We start with a nanobody of 118 residues that has no clearly defined place on its target: the modelling cannot say with confidence how the two sit together. That target is a DUF1330 domain-containing protein from unclassified Paracoccaceae.

Here is the target: MPILVLKGKINKPYDLWADEFDANDEMRSLKYGIKSRYRGHKVNDPTEVRVVMYAPSLEEFEYHLHTNSDLRALKNAASDDLIYCIAHAA

And here is the starting nanobody: QVQLVESGGGLVQPGGSLRLSCVDSRSSSNIIGRNWYRQAPGKERELVAALYRSGKTLYADSVKGRFTISRDNAKNTVYLQMRDLKPEDTAVYYCNLLLEGYFTRIPWGQGTQVTVSS

Predicted starting complex, target first:
């Protein structure tokens, strides 16, 4: 199961983005198998966010991110500018 | 830097076919996936098709059964064969690569315009 590190810019206040992100945490896990480990922002720039998560596959993650509106907060964090892929060693 | 060039777009009638090509001029290694996206005016760019290193493919529901992604490694080229084209397929089509361990996105190319109208 890959570990993904997302880095992106959001266009709304961080607290509003974070509320939406957290509110969808259970749904993401149940519908897509996406399990968040961390969300936060750059110390001096609350519009630059970071997310760390597990996903069942990179292929399915990309598909769901681009085709499902209920992943909007996650898509904002991915912003198409930066997507990291870190293979899980175990 | 990876540099991707899309081609093969054009004007076609509904029900027609086109084959898009994407050439990776750098012959990149560590490619996990080869992707096609499209962007219609006023809309966000969306994933259309993906071909992964494993051979697994994914398609957007709106194109499933009509579009086929493939590759020719000898030419460093990925293809999108589009059949039964519909007006809602009108967009600029872009390719991109998903690279293992890569920390910056590959810059988007200019894309190739596909227009479906009678």
């Amino acid at each position: 199961m890959p570990i993904l590190v997302l880095k992106g810019k959001i266009n709304k206040p961080y607290d509003l983005w974070a509320d939406e992100f957290d509110a969808n945490d259970e749904m993401r896990s149940l519908k897509y198998g996406i399990k968040s480990r961390y969300r936060g922002h750059k110390v001096n720039d609350p519009t630059e966010v970071r997310v760390v998560m597990y996903a069942p596959s990179l292929e399915e993650f990309e598909y769901h991110l681009h085709t499902n509106s209920d992943l909007r907060a996650l898509k904002n964090a991915a912003s198409d500018d930066l997507i990291y892929c870190i293979a899980h060693a175990a | 830097q990876v540099q991707l060039v899309e081609s093969g777009g054009g004007l076609v009638q509904p029900g027609g076919s086109l084959r898009l090509s994407c050439v990776d001029s750098r012959s990149s290694s560590n490619i996990i996936g080869r992707n096609w996206y499209r962007q219609a005016p006023g809309k966000e760019r969306e994933l259309v098709a993906a071909l992964y290193r494993s051979g697994k493919t994914l398609y957007a529901d709106s194109v499933k059964g009509r579009f086929t992604i493939s590759r020719d490694n000898a030419k460093n080229t990925v293809y999108l064969q589009m059949r039964d084209l519909k007006p809602e397929d009108t967009a600029v089509y872009y390719c991109n690569l998903l690279l293992e361990g890569y920390f910056t996105r590959i810059p988007w190319g200019q894309g190739t315009q596909v227009t479906v109208s009678s």

None of these binders has been made or assayed, so every structure and outcome is computed. Residues are numbered sequentially along each chain, without an antibody numbering scheme. Each candidate is built from the best design so far, which we call the parent, and is compared with it.

The first candidate carries Tyr52His, in CDR2, and is predicted to bind more weakly. Histidine offers a smaller, more polar ring than tyrosine, but neither design has a reliable pose, so contacts cannot explain the loss. We keep the starting design.

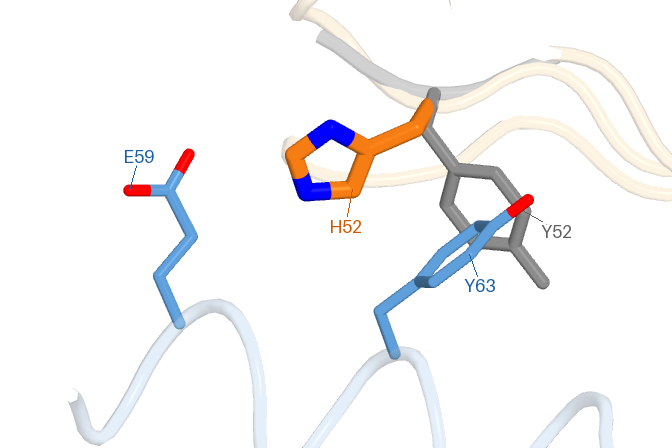
Tyr52His near target Glu59 and Tyr63, with the parent overlaid on the candidate's pose, the old side chain in gray, the new one in orange and target residues in blue. Throughout, dashed lines are the polar contacts of just the one model drawn; the description keeps to bonds found in a majority of the models.

Next come Gly101Met and Phe103Asn, both in CDR3, and predicted binding is about the same. One edit adds a hydrophobic side chain, while the other trades an aromatic ring for a small amide. The binder's placement remains uncertain, and the parent stays.

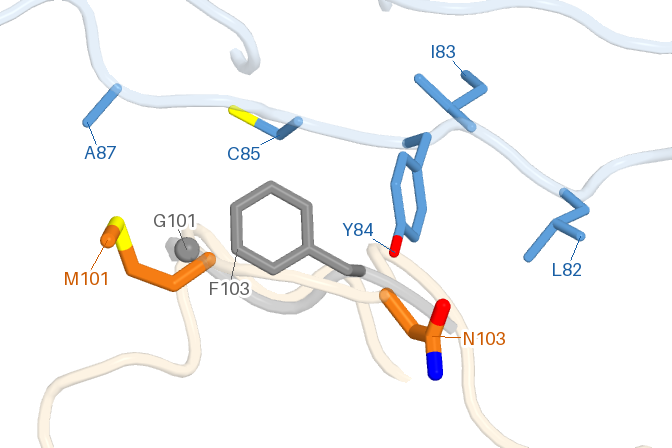
Gly101Met and Phe103Asn near target Tyr84, Cys85 and Ala87, with the parent overlaid on the candidate's pose.

Now combine Leu58Arg in the binder's CDR2 with Tyr102Gly and Phe103Asn in CDR3. This candidate is predicted to bind more tightly, and a definite pose emerges. Binder Arg58 forms a salt bridge with Glu60 and rests against Tyr63, both on a target helix. Along a target strand, binder Gly102 makes a backbone-to-backbone hydrogen bond with Cys85, and binder Asn103 lies against Tyr84. Charge pairing and backbone pairing plausibly work together, though we cannot credit any one edit. All three are carried forward.

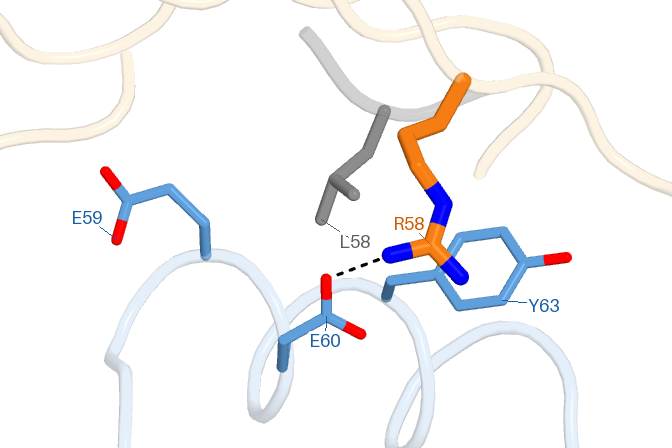
Leu58Arg beside target Glu59, Glu60 and Tyr63.

With Tyr52Lys in CDR2 and Thr104Asn in CDR3, the design is predicted to bind much more weakly. In the parent, Tyr52 leans on target Glu59, while Thr104 touches target Leu58, Ile83 and Cys85 and pairs its backbone with that of Ile83. The candidate cannot be placed reliably. Asparagine may suit that largely nonpolar patch less well than threonine, with its methyl group, but either edit could be responsible. Neither is kept.

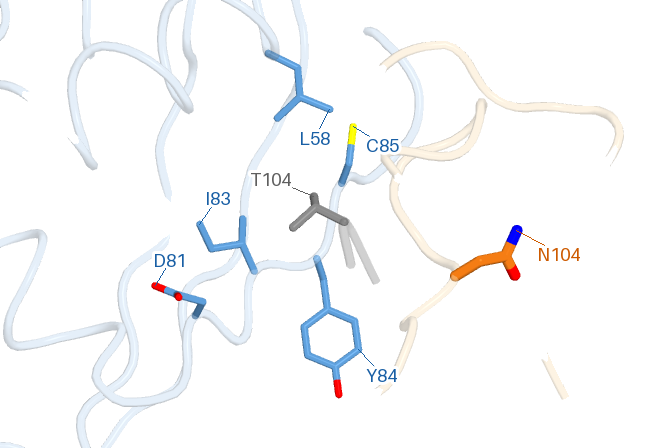
Thr104Asn overlaid on the parent's pose, near target Leu58, Ile83 and Cys85.

What about Arg105Lys, on its own in CDR3? The prediction is much weaker binding. The parent's Arg105 forms a salt bridge with target Glu62 and touches target Asp81; with lysine, the pose becomes uncertain. Both side chains are positive, so arginine's reach or broader hydrogen bonding may matter in this particular parent, though the contacts do not settle it. Arginine stays.

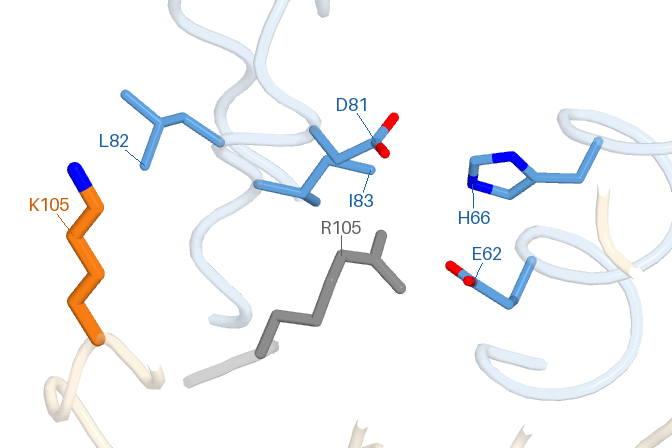
Arg105Lys overlaid on the parent's pose, near target Glu62 and Asp81.

Gly101Met, alone in CDR3, gives a candidate predicted to bind much more tightly. The glycine has a backbone hydrogen bond with target Cys85, whereas methionine lies against target Ala87 and His88. Nearby, binder Glu100 gains contact and a backbone hydrogen bond with His88, and binder Arg105 bonds to the backbone of target Asp80. Some contacts go: binder Ile32, Thr104 and Arg105 lose their interactions with target Glu59, Leu58 and Glu62, respectively. A flexible hydrophobic side chain covering the end of the strand seems to outweigh those losses. Earlier, with only Phe103Asn for company, this edit brought no gain, so its value probably depends on the rest of the interface. This becomes the parent.

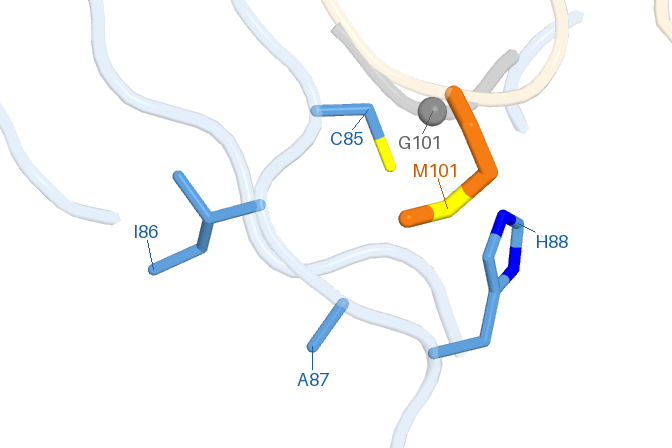
Gly101Met beside target Cys85, Ile86, Ala87 and His88.

We turn to Ile32Leu in CDR1 with Tyr52Met in CDR2, a candidate predicted to bind far more weakly. The parent's Ile32 and Tyr52 sit against target Leu58 and Glu59, respectively, and after the edits no dependable pose remains. Both replacements are hydrophobic, which suggests that this quality alone is not enough beside the helix. We cannot separate their effects, and both are dropped.

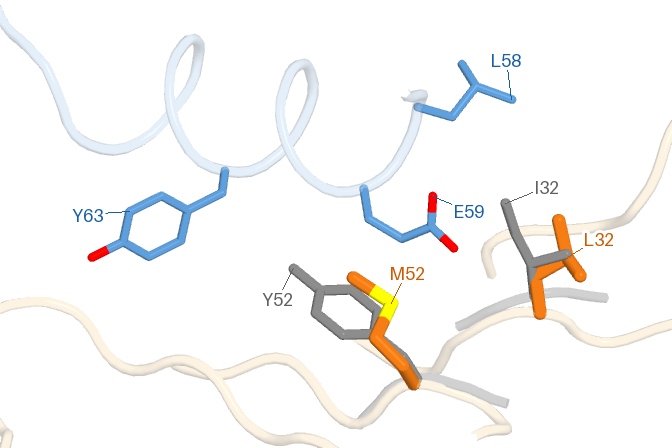
Ile32Leu and Tyr52Met overlaid on the parent's pose, near target Leu58, Glu59 and Tyr63.

Back in CDR3, Gly102Pro is predicted to weaken binding greatly. The parent's glycine pairs with the backbone of target Cys85, and the proline version has no settled pose. Proline adds bulk, restricts the backbone and lacks an amide hydrogen, any of which could upset close pairing with a strand. Glycine is retained.

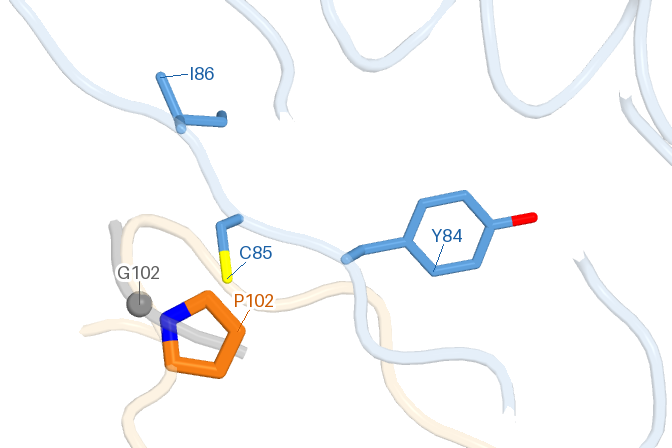
Gly102Pro beside target Tyr84, Cys85 and Ile86.

Take three CDR3 edits together: Glu100Tyr, Met101Tyr and Asn103Leu. The candidate is predicted to bind much more weakly. In the parent these residues follow the target strand, Glu100 at His88, Met101 at Ala87 and His88, and Asn103 at Tyr84. That arrangement is no longer predicted with confidence. The new rings may crowd the strand, or the leucine may be at fault, and the parent stands.

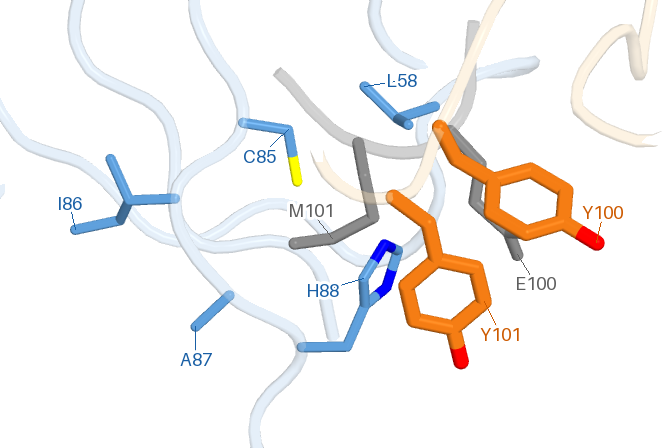
Glu100Tyr and Met101Tyr overlaid on the parent's pose, near target Ile86, Ala87 and His88.

Pairing Arg58Val in CDR2 with Met101Phe in CDR3 yields a design predicted to bind far more weakly. Here the pose shifts. Binder Val58 touches target Tyr63 and Thr67 but cannot replace arginine's salt bridge to Glu60, and Phe101 meets target Ile86 instead of Ala87 and His88. Binder Ile32 and Tyr52 pick up contacts on the helix, while the framework gives some up: Tyr37 with target Glu62 and His66, and Leu47 with target Tyr63. The missing charge or the rigid ring could drive this rearrangement. We keep neither edit.

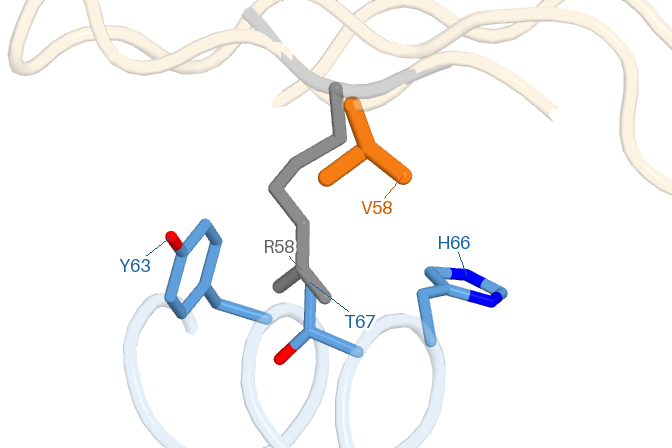
Arg58Val near target Tyr63, His66 and Thr67, with the parent overlaid on the candidate's pose.

Now consider Tyr59Val in CDR2 with Arg105Lys in CDR3. This candidate is predicted to bind more tightly. Binder Tyr59 has a backbone hydrogen bond to target Tyr63, which valine only grazes. The parent's Arg105 engages the backbones of target Asp80 and Asp81 and forms a salt bridge with Asp81; lysine instead bridges Asp81 and Glu62, linking a target loop to the helix. Binder Ile32 also regains target Glu59, and Thr104 regains target Leu58. Recall that the same lysine edit fared badly before. Met101, Val59 or both may have changed its setting, and we cannot divide the present gain between the two edits. Both go forward.

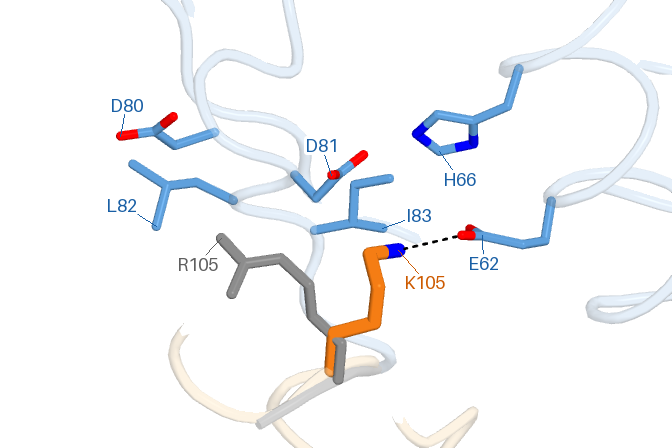
Arg105Lys among target Glu62, His66, Asp80 and Asp81.

With Gly102Ser as its only edit, in CDR3, the next candidate is predicted to bind much more weakly. The pose that holds glycine against the backbone of target Cys85 gives way to an uncertain one. Unlike proline, serine keeps its amide hydrogen, so the likelier common explanation is that this position needs glycine's tiny size or its unusual backbone freedom. The parent is unchanged.

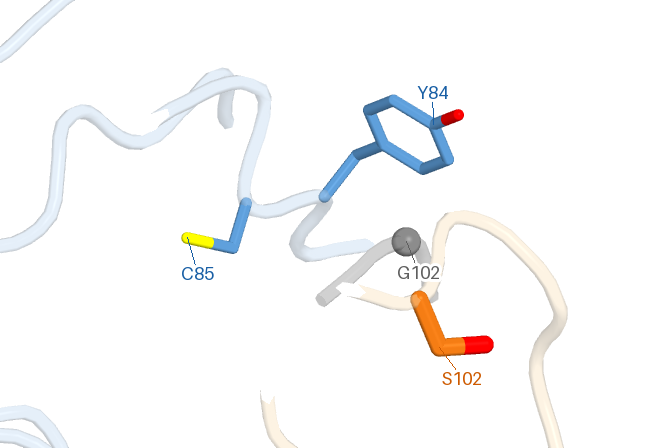
Gly102Ser overlaid on the parent's pose, near target Tyr84 and Cys85.

Tyr52Lys in CDR2 now joins Leu99Met and Lys105Asn in CDR3, and predicted binding is far weaker. In the parent, Tyr52 contacts target Glu59, Leu99 just brushes target Leu58, and Lys105 pairs with target Glu62 and Asp81. The candidate has no trustworthy placement. Neutral asparagine cannot form those salt bridges, making it a reasonable suspect, although it is not tried alone. All three edits are set aside.

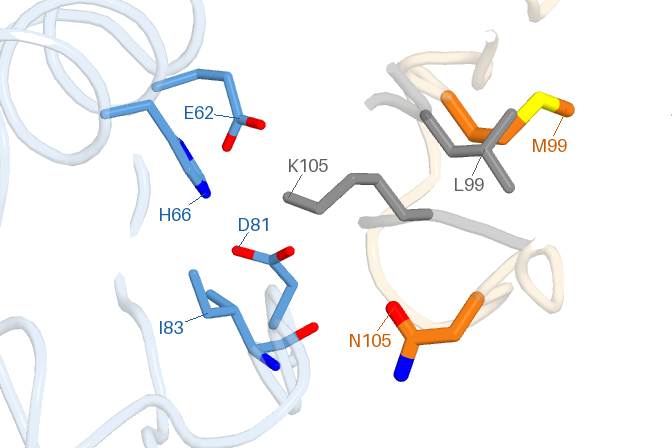
Lys105Asn and Leu99Met overlaid on the parent's pose, with target Glu62, Asp81 and Ile83.

A candidate with Arg58Gln in CDR2, plus Glu100Pro and Gly102Lys in CDR3, is predicted to bind much more weakly. The parent uses these positions for the salt bridge to target Glu60 and backbone hydrogen bonds to target His88 and Cys85. The edits remove that positive charge, stiffen the loop and put a long side chain in place of glycine. Each could contribute to the loss of a defined pose, and none is kept.

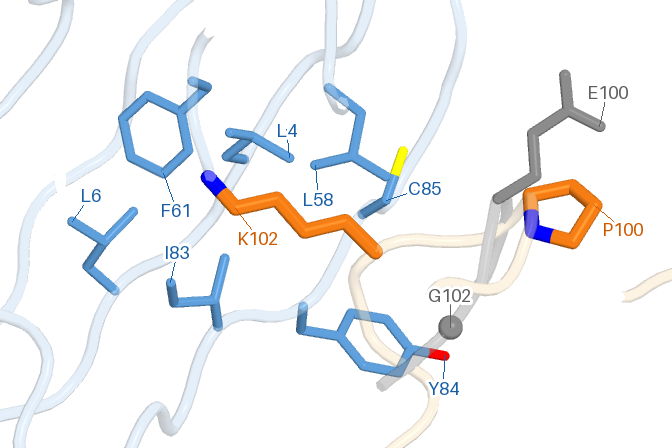
Glu100Pro and Gly102Lys overlaid on the parent's pose, with target Leu58, Phe61, Tyr84 and Cys85.

How do Tyr52Thr in CDR2 and Thr104Ile in CDR3 fare? Together they are predicted to weaken binding sharply. The parent's Tyr52 rests on target Glu59, and its Thr104 touches target Leu58 and Ile83, bonding to the Ile83 backbone through both its own backbone and its side chain. Isoleucine keeps the branching but lacks the hydroxyl. That may help explain why the pose becomes doubtful, as may the loss of the tyrosine ring. We stay with the parent.

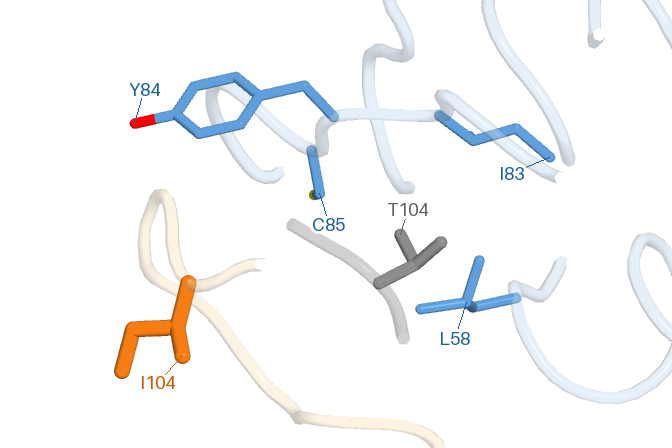
Thr104Ile overlaid on the parent's pose, near target Leu58, Ile83 and Cys85.

For Tyr52Gln in CDR2 with Leu99His in CDR3, predicted binding is essentially unchanged. Glutamine lies against target Glu59 as tyrosine does, and histidine, like leucine, only skims target Leu58. Framework Leu47 adds a contact with target Glu62. An aromatic ring at binder position 52 therefore seems dispensable, at least in this pairing. With no clear gain, the parent remains.

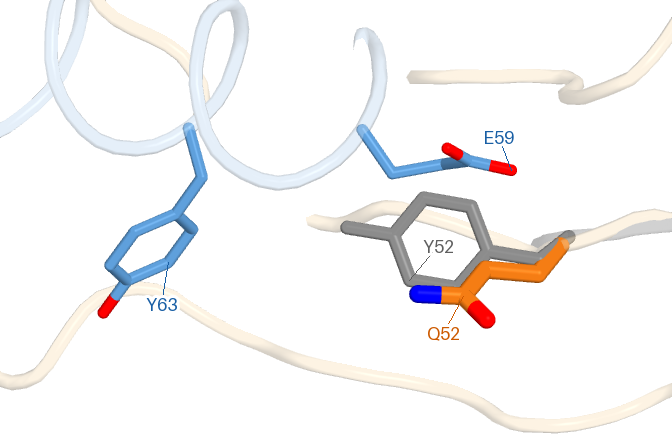
Tyr52Gln beside target Glu59 and Tyr63.

Gly102Glu, Asn103Phe and Thr104Tyr change consecutive CDR3 residues, and this candidate is predicted to bind far more weakly. In the parent, that stretch runs along target Cys85, Tyr84 and Ile83, with backbone pairing at both ends. With larger side chains throughout, no convincing pose is found. Crowding is a plausible cause, and replacing the glycine might be enough by itself. These edits are dropped.

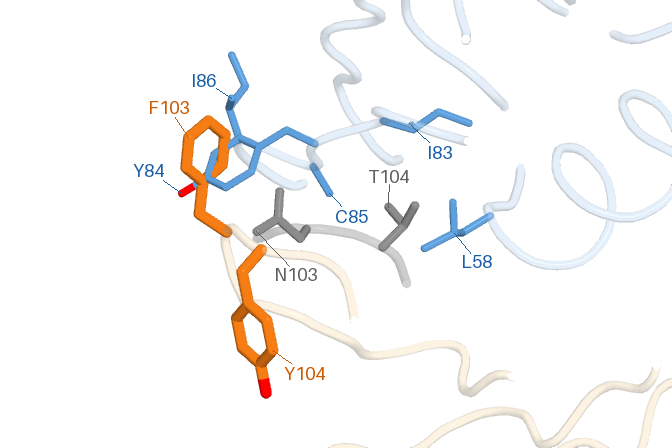
Asn103Phe and Thr104Tyr overlaid on the parent's pose, near target Leu58, Ile83, Tyr84 and Cys85.

The best design overall thus carries Leu58Arg, Tyr59Val, Gly101Met, Tyr102Gly, Phe103Asn and Arg105Lys. It is predicted to bind much more tightly than the starting nanobody, and its interface is modelled with confidence.

Its sequence is: QVQLVESGGGLVQPGGSLRLSCVDSRSSSNIIGRNWYRQAPGKERELVAALYRSGKTRVADSVKGRFTISRDNAKNTVYLQMRDLKPEDTAVYYCNLLLEMGNTKIPWGQGTQVTVSS

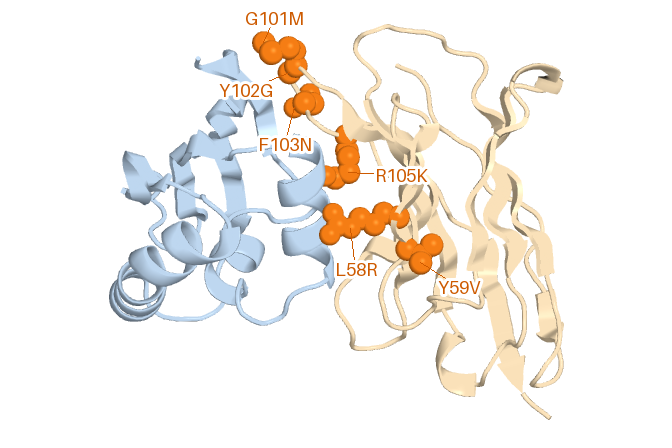
The whole final complex, with the target in pale blue, the binder in pale orange and the side chains that differ from the start as orange spheres.

So what does this target want? The predictions favor a CDR3 that runs closely along the target strand from Ile83 to His88. On the binder, that means glycine at 102 for backbone pairing and flexible, hydrophobic methionine at 101, the choices best supported by single edits. Binder Glu100, Asn103 and Thr104 complete the stretch, though the case for keeping them rests on combined edits.

They also favor positive charges facing the target's acidic residues: binder Arg58 at Glu60, and binder Lys105 between Glu62 and Asp81, where the choice of lysine or arginine depends on the surrounding design. Binder Ile32, Tyr37, Leu47, Tyr52 and Leu98 cover the target helix, with glutamine apparently acceptable at 52. Framework Glu44 and Trp108 meet target Lys75 and Asp81, respectively, although no edit probes their importance.

Above all, the predictions argue against adding a side chain at binder position 102. More tentatively, they disfavor bulky rings along the strand-facing stretch of CDR3, replacing Thr104, and removing the positive charge at binder position 58 or 105.